Our target was a cyclophilin TM1367-like domain-containing protein from Rhodospirillales.

Target sequence: MPKVKISVGRVALHVDLLDTPTAQAILAAVPFDSRATTWPGEVYFQAPVRAPLEGDALEVVQSGEIVFRSEGESIIIGYGPTPCSEGSEIRLAARANLWGRTSDDLTALSAVEAGDLVRVEAFDPA

Starting minibinder: MSESLKKFLEKNEDKIKSIARRKLKEKGLSVNVKIKSISVWESGDNIYIVVKVERIKDGKIVRVISMEYNKKDKDYELTEKEIFLEDDYEQ

The predicted pose of the binder on its target:
Amino acid sequence: MPKVKISVGRVALHVDLLDTPTAQAILAAVPFDSRATTWPGEVYFQAPVRAPLEGDALEVVQSGEIVFRSEGESIIIGYGPTPCSEGSEIRLAARANLWGRTSDDLTALSAVEAGDLVRVEAFDPA
Amino acid sequence: MSESLKKFLEKNEDKIKSIARRKLKEKGLSVNVKIKSISVWESGDNIYIVVKVERIKDGKIVRVISMEYNKKDKDYELTEKEIFLEDDYEQ
Repeated sequence: MPKVKISVGRVALHVDLLDTPTAQAILAAVPFDSRATTWPGEVYFQAPVRAPLEGDALEVVQSGEIVFRSEGESIIIGYGPTPCSEGSEIRLAARANLWGRTSDDLTALSAVEAGDLVRVEAFDPA
Repeated sequence: MSESLKKFLEKNEDKIKSIARRKLKEKGLSVNVKIKSISVWESGDNIYIVVKVERIKDGKIVRVISMEYNKKDKDYELTEKEIFLEDDYEQ
């Protein structure tokens, strides 16, 4: 199972790629740099990736589900309730393609600030 | 919703709608749609604003416009979470 490492400021996440067109496009594009944007409950950043919206795209995610928004070409990491959420759910502003999962603790993402350096790269576990 | 956020929305609703309508016009989406709801969320020095836009034809949400209002600077800023849903627009 392919993996990527996403570094956002001081936070590092290891993402297991799913077998989806979006995941393949992301894997083909790594390594790349970006800059974080923040919104309550999520961190997102542009990626040099084009992928059409997939039929099973998600509007509500569970913690650890890593998605890609086709419009705006952005990777989104939801870690808590957002301004779109009802209750404790992690609700995105629009549907996004699920492409990877992480079991890392995402609560540290609350410390990420807009403009923090992002790097996405292939991860080859030792 | 807190009482201070209710007051914020009451005071600012017309301006929020004006900003949203201008953005819809810039995108060529100002006809056949209308604002369905405005939600507000307070975090730190910011109030986050989510405007849901529905297609008049069937009431389906076809765009979400998000904004930030900084309580210290008293400025609105679009956060650019505009989403065009999968369904095609019809004339």

Every structure and binding outcome here was computed by a prediction model, and none was measured at the bench.

## Design 1: positions 41 and 84

Binding with W41M and F84N was predicted to improve on the starting binder. In the binder's first strand, tryptophan had rested against target P81, T82 and P83. Methionine kept those neighbors and added P40, perhaps because a flexible chain fits well among prolines. In the fifth strand, position 84 lost its backbone hydrogen bond to target E71. The pose also shifted, so we could credit neither change alone. Both went forward as our baseline, the best design so far.

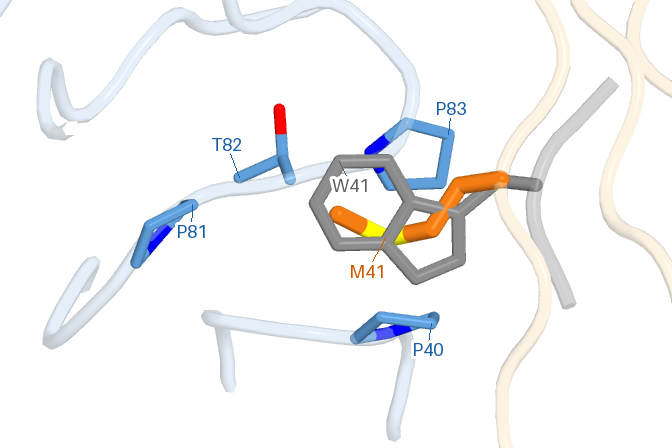
W41M beside target P40, P81, T82 and P83, with the old side chain gray, the new one orange and target residues blue. Each close-up shows one of several predicted models, with close polar atoms joined by dashes; the text goes by what most predictions agree on, which may be fewer bonds.

## Design 2: positions 48 and 81

We annotated Y48A with K81L as sharply reducing predicted affinity. The model could no longer place the binder with confidence. Y48, in the second strand, had lain against target W39, P40 and P83, while the loop residue K81 had touched target W39 and Y44 and formed a salt bridge with E42. Alanine removed a ring and leucine a charge, and this design alone could not separate those losses.

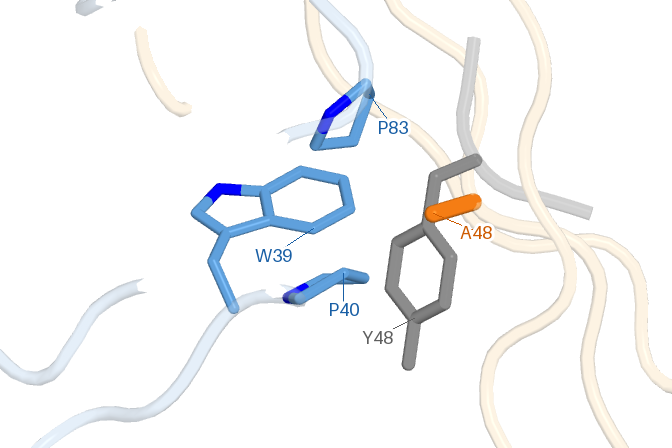
Y48A with target W39, P40 and P83.

## Design 3: positions 81 and 89

For this binder, K81M with Y89I was predicted to be roughly neutral. Methionine stayed against target W39 and Y44 without the salt bridge, suggesting that lysine's charge was dispensable. Loop position 89 went from grazing target R95 to no steady contact. We kept the baseline.

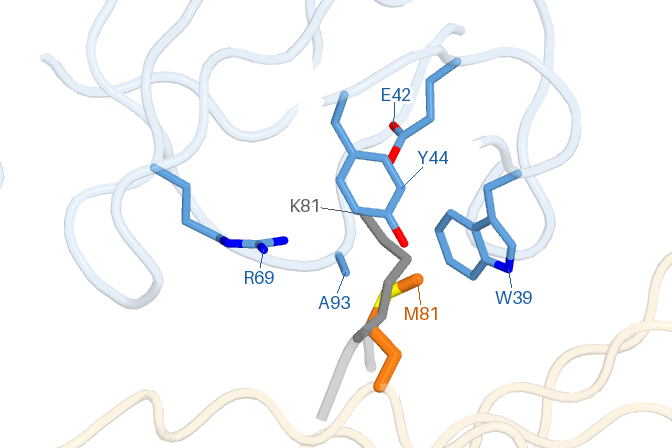
K81M among target W39, E42, Y44, R69 and A93.

## Design 4: positions 48 and 50

Predicted binding with Y48L and V50I worsened greatly, and no reliable pose emerged. V50 had sat beside Y48 on the second strand, meeting target W39, P83 and C84. Both replacements were hydrophobic, so I would suspect shape: leucine lacks tyrosine's flat ring, and isoleucine needs more room than valine.

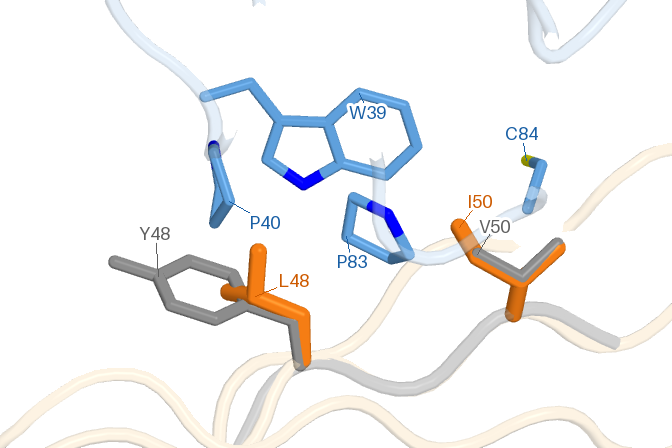
V50I and Y48L laid onto the earlier pose, with target W39, P40, P83 and C84.

## Design 5: positions 50 and 89

V50A with Y89D went down as affinity-reducing in the prediction. Alanine still reached target P83 and C84 but lost W39, and D89 made no steady contact. The pose shifted: binder V64 picked up target C84, while binder Y48 left P83 and binder I83 left A93. Valine's branches may have helped seat the strand. The baseline stood.

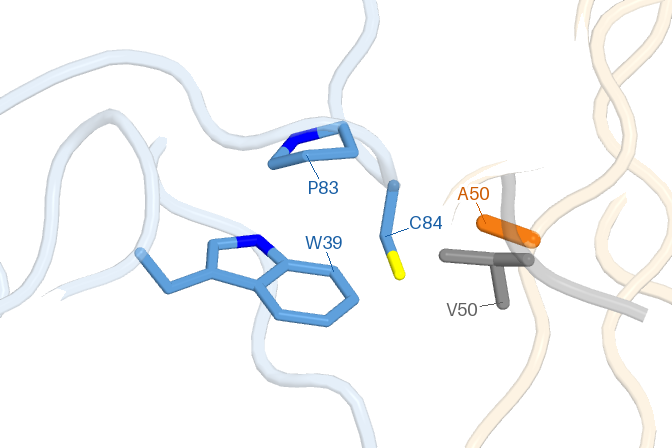
V50A with target W39, P83 and C84.

## Design 6: positions 50 and 89

For this binder, V50T with Y89P was expected to hinder binding severely. No trustworthy complex remained. Threonine is about valine's size, but would bring a hydroxyl to the largely nonpolar patch of target W39, P83 and C84. Proline could also have distorted the binder's loop, so the cause stayed open.

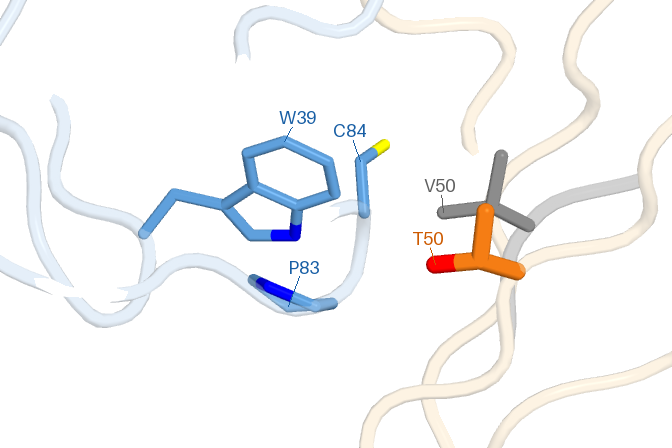
V50T with target W39, P83 and C84.

## Design 7: positions 81 and 86

Binding with K81L and E86M improved in the model. Leucine kept target W39 while giving up Y44 and the E42 salt bridge. Loop position 86 had no steady contact in either the baseline or this design, so the contacts did not explain the gain. Since leucine was tolerated here, Y48A became the likelier cause of the loss in design 2. Both changes entered the baseline.

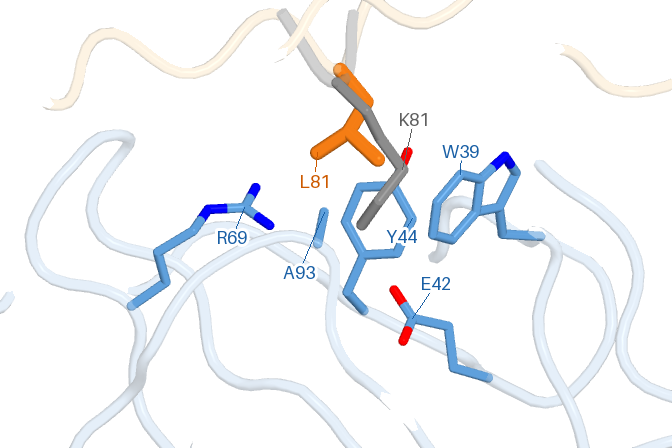
K81L among target W39, E42, Y44, R69 and A93.

## Design 8: positions 83 and 85

Our annotation for I83V with L85Y was lower predicted affinity. Binder I83, in the fifth strand, had touched target R69, E71, A93 and A94, and the loop residue L85 had touched A94. Neither replacement held a steady contact. As the pose moved, binder M41 lost target P81, binder L81 lost W39, and the salt bridge from binder K52 to target E59 broke. Valine may have been too short, or tyrosine too bulky. We kept neither.

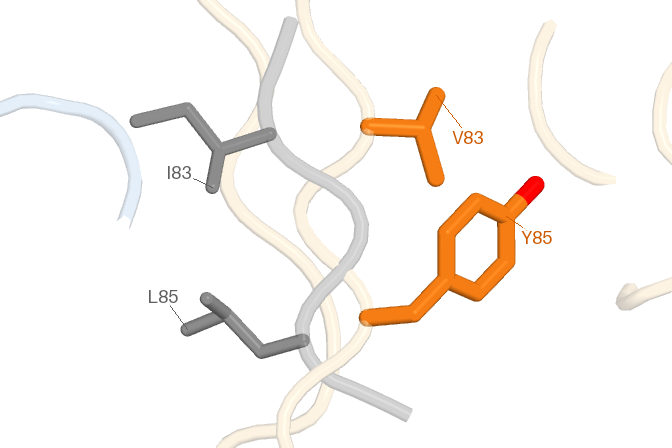
I83V and L85Y with the old binder laid onto the new pose, and no target residue close enough to draw.

## Design 9: positions 50 and 52

For this binder, V50Y with K52R was predicted to hurt binding badly, leaving the pose uncertain. Arginine preserved the positive charge with which K52, on the second strand, had paired with target E59. I would therefore suspect tyrosine first, as a large ring crowding valine's place against target W39, P83 and C84, though we never separated the changes.

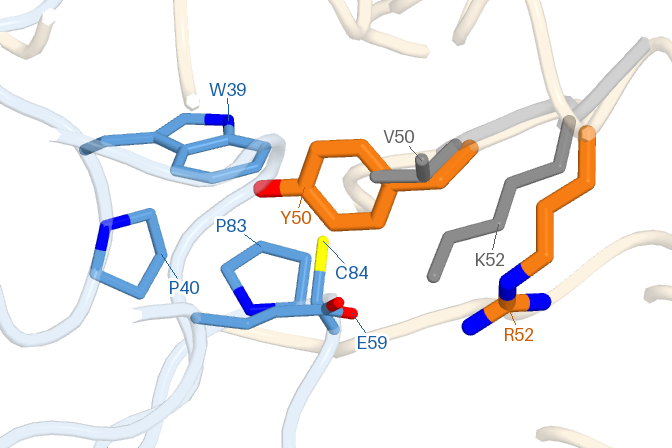
K52R and V50Y laid onto the earlier pose, with target W39, P40, E59, P83 and C84.

## Design 10: positions 41 and 81

Modelled binding with M41E and L81V fell steeply, and the binder found no dependable position. Glutamate would put a charge against target P40, P81, T82 and P83, where tryptophan and methionine had both offered nonpolar surface. Valine might also have fallen short of target W39, which lysine, methionine and leucine all reached.

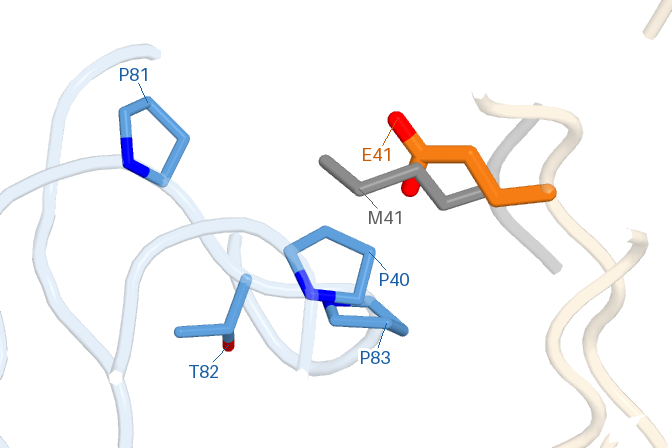
M41E with target P40, P81, T82 and P83.

## Design 11: positions 83 and 88

We marked I83L with D88Y as affinity-enhancing in the prediction. Leucine retained target R69, E71 and A93 but released A94. In the binder's loop, D88 had made no steady contact, whereas tyrosine settled against target L53, E71, A94 and R95 and hydrogen-bonded to the R95 backbone. Binder N84 also gained a backbone hydrogen bond to E71, and binder L85 now leaned on that same residue. Tyrosine, combining a broad ring with a hydroxyl, seemed the likelier contributor, although it was not tested alone. This became the baseline.

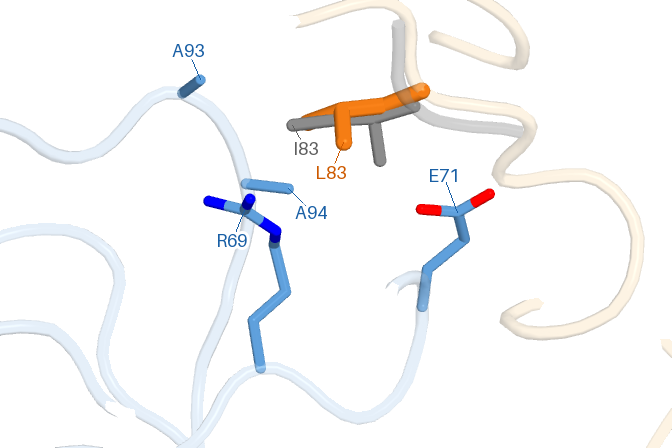
I83L with target R69, E71, A93 and A94.

## Design 12: positions 48 and 85

For this binder, Y48H with L85I was computed to hinder binding greatly. The model gave no convincing placement. Histidine offered a smaller, more polar ring to target W39, P40 and P83, and isoleucine moved the branch point of a side chain that had met target E71 and A94. Like alanine and leucine, histidine may have covered tyrosine's patch poorly, but either change could have been responsible.

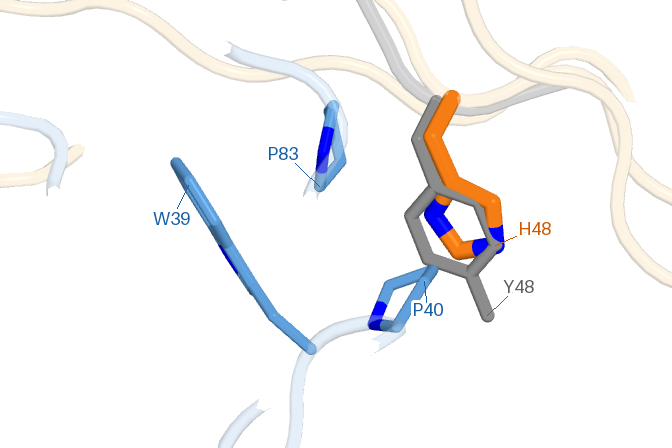
Y48H with target W39, P40 and P83.

## Design 13: positions 83 and 88

Binding with L83M and Y88W was predicted to worsen sharply. In a shifted pose, methionine had no steady partner, and tryptophan only brushed target E59 and R95, without the hydrogen bond. Binder L85 also lost target E71 and A94. This region apparently needed particular shapes, beyond hydrophobic bulk. The baseline stayed.

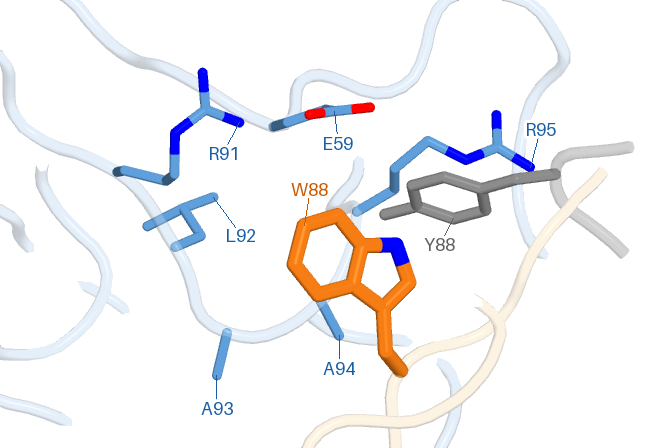
Y88W with the old binder laid onto the new pose, beside target E59, R91, L92, A93, A94 and R95.

## Design 14: positions 73 and 79

D73T with T79G was annotated as raising predicted affinity. Neither of these binder loop positions touched the target steadily, before or after, so the contacts offered no explanation. An effect on the binder's own conformation was possible, but only a guess. We carried both forward.

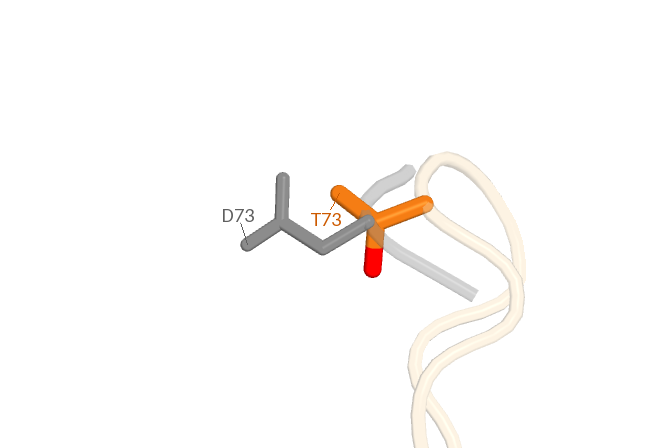
D73T, with no target residue close enough to draw.

## Design 15: positions 39 and 43

For this binder, S39T with S43H left predicted binding about the same. Both lay in the first strand. Where S39 had just skimmed target P83, threonine hydrogen-bonded to its backbone, and histidine touched target P40 as serine had. A new hydrogen bond need not bring a net gain, since its partners give up bonds to water. We retained the baseline.

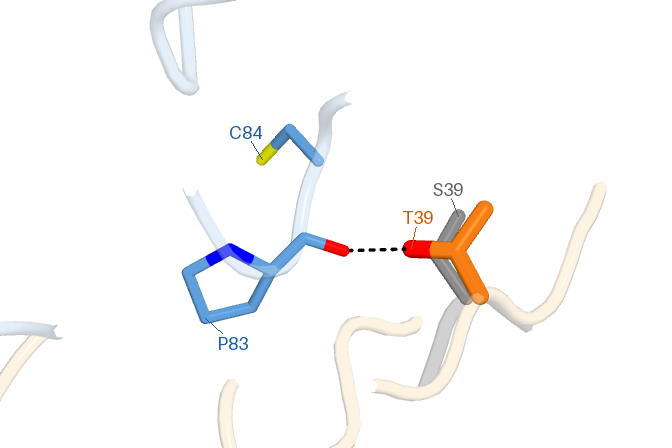
Binder change S39T with target P83 and C84.

## Design 16: positions 52 and 82

Predicted binding with K52Q and E82K dropped heavily, with no pose we could trust. Glutamine removed the charge that had paired with target E59. E82K reversed a charge in the fifth strand, at a position only glancing off target E71. The lost salt bridge was a plausible cause, but retaining the charge had not sufficed in design 9, and neither change was isolated. Both were dropped.

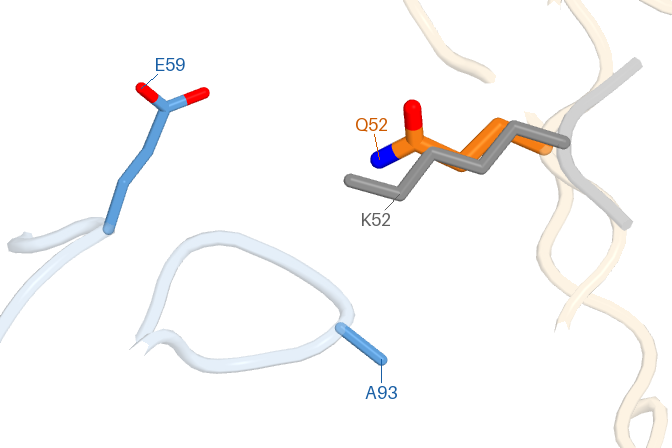
K52Q with target E59 and A93.

## What the target wanted

The best overall was design 14, carrying W41M, D73T, T79G, K81L, I83L, F84N, E86M and D88Y. It was predicted to bind far better than the starting binder, with a confidently modelled interface.

Final sequence: MSESLKKFLEKNEDKIKSIARRKLKEKGLSVNVKIKSISVMESGDNIYIVVKVERIKDGKIVRVISMEYNKKTKDYELGELELNLMDYYEQ

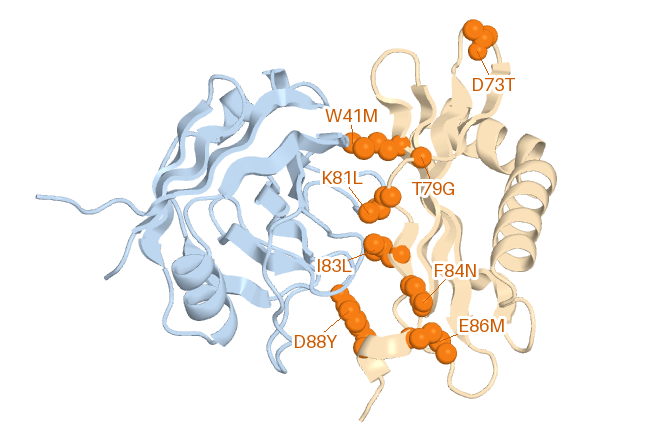
The final complex, with the target pale blue, the binder pale orange and side chains that differ from the start as orange spheres.

The predictions favored nonpolar cover for target W39 and the nearby prolines: binder M41 against P40 and P81 through P83, the Y48 ring across W39, P40 and P83, compact V50 against W39, P83 and C84, and L81 on W39. Binder S43 and E80 added contacts with target P40 and T37.

They also favored binder L83 against target R69, E71 and A93, L85 against E71 and A94, and a backbone hydrogen bond from position 84 to E71. Position 88 suited a tyrosine, reaching target L53, E71, A94 and R95, and position 52 a lysine paired with target E59.

As for what to avoid, every design replacing Y48, V50, K52 or L85 fared worse in the predictions, as did those with glutamate at 41, valine at 81, valine or methionine at 83, or tryptophan at 88. Changes always came in pairs, so these warnings remained inferences. Across them, the predictions favored closely matched side-chain shapes, and even conservative swaps deserved caution.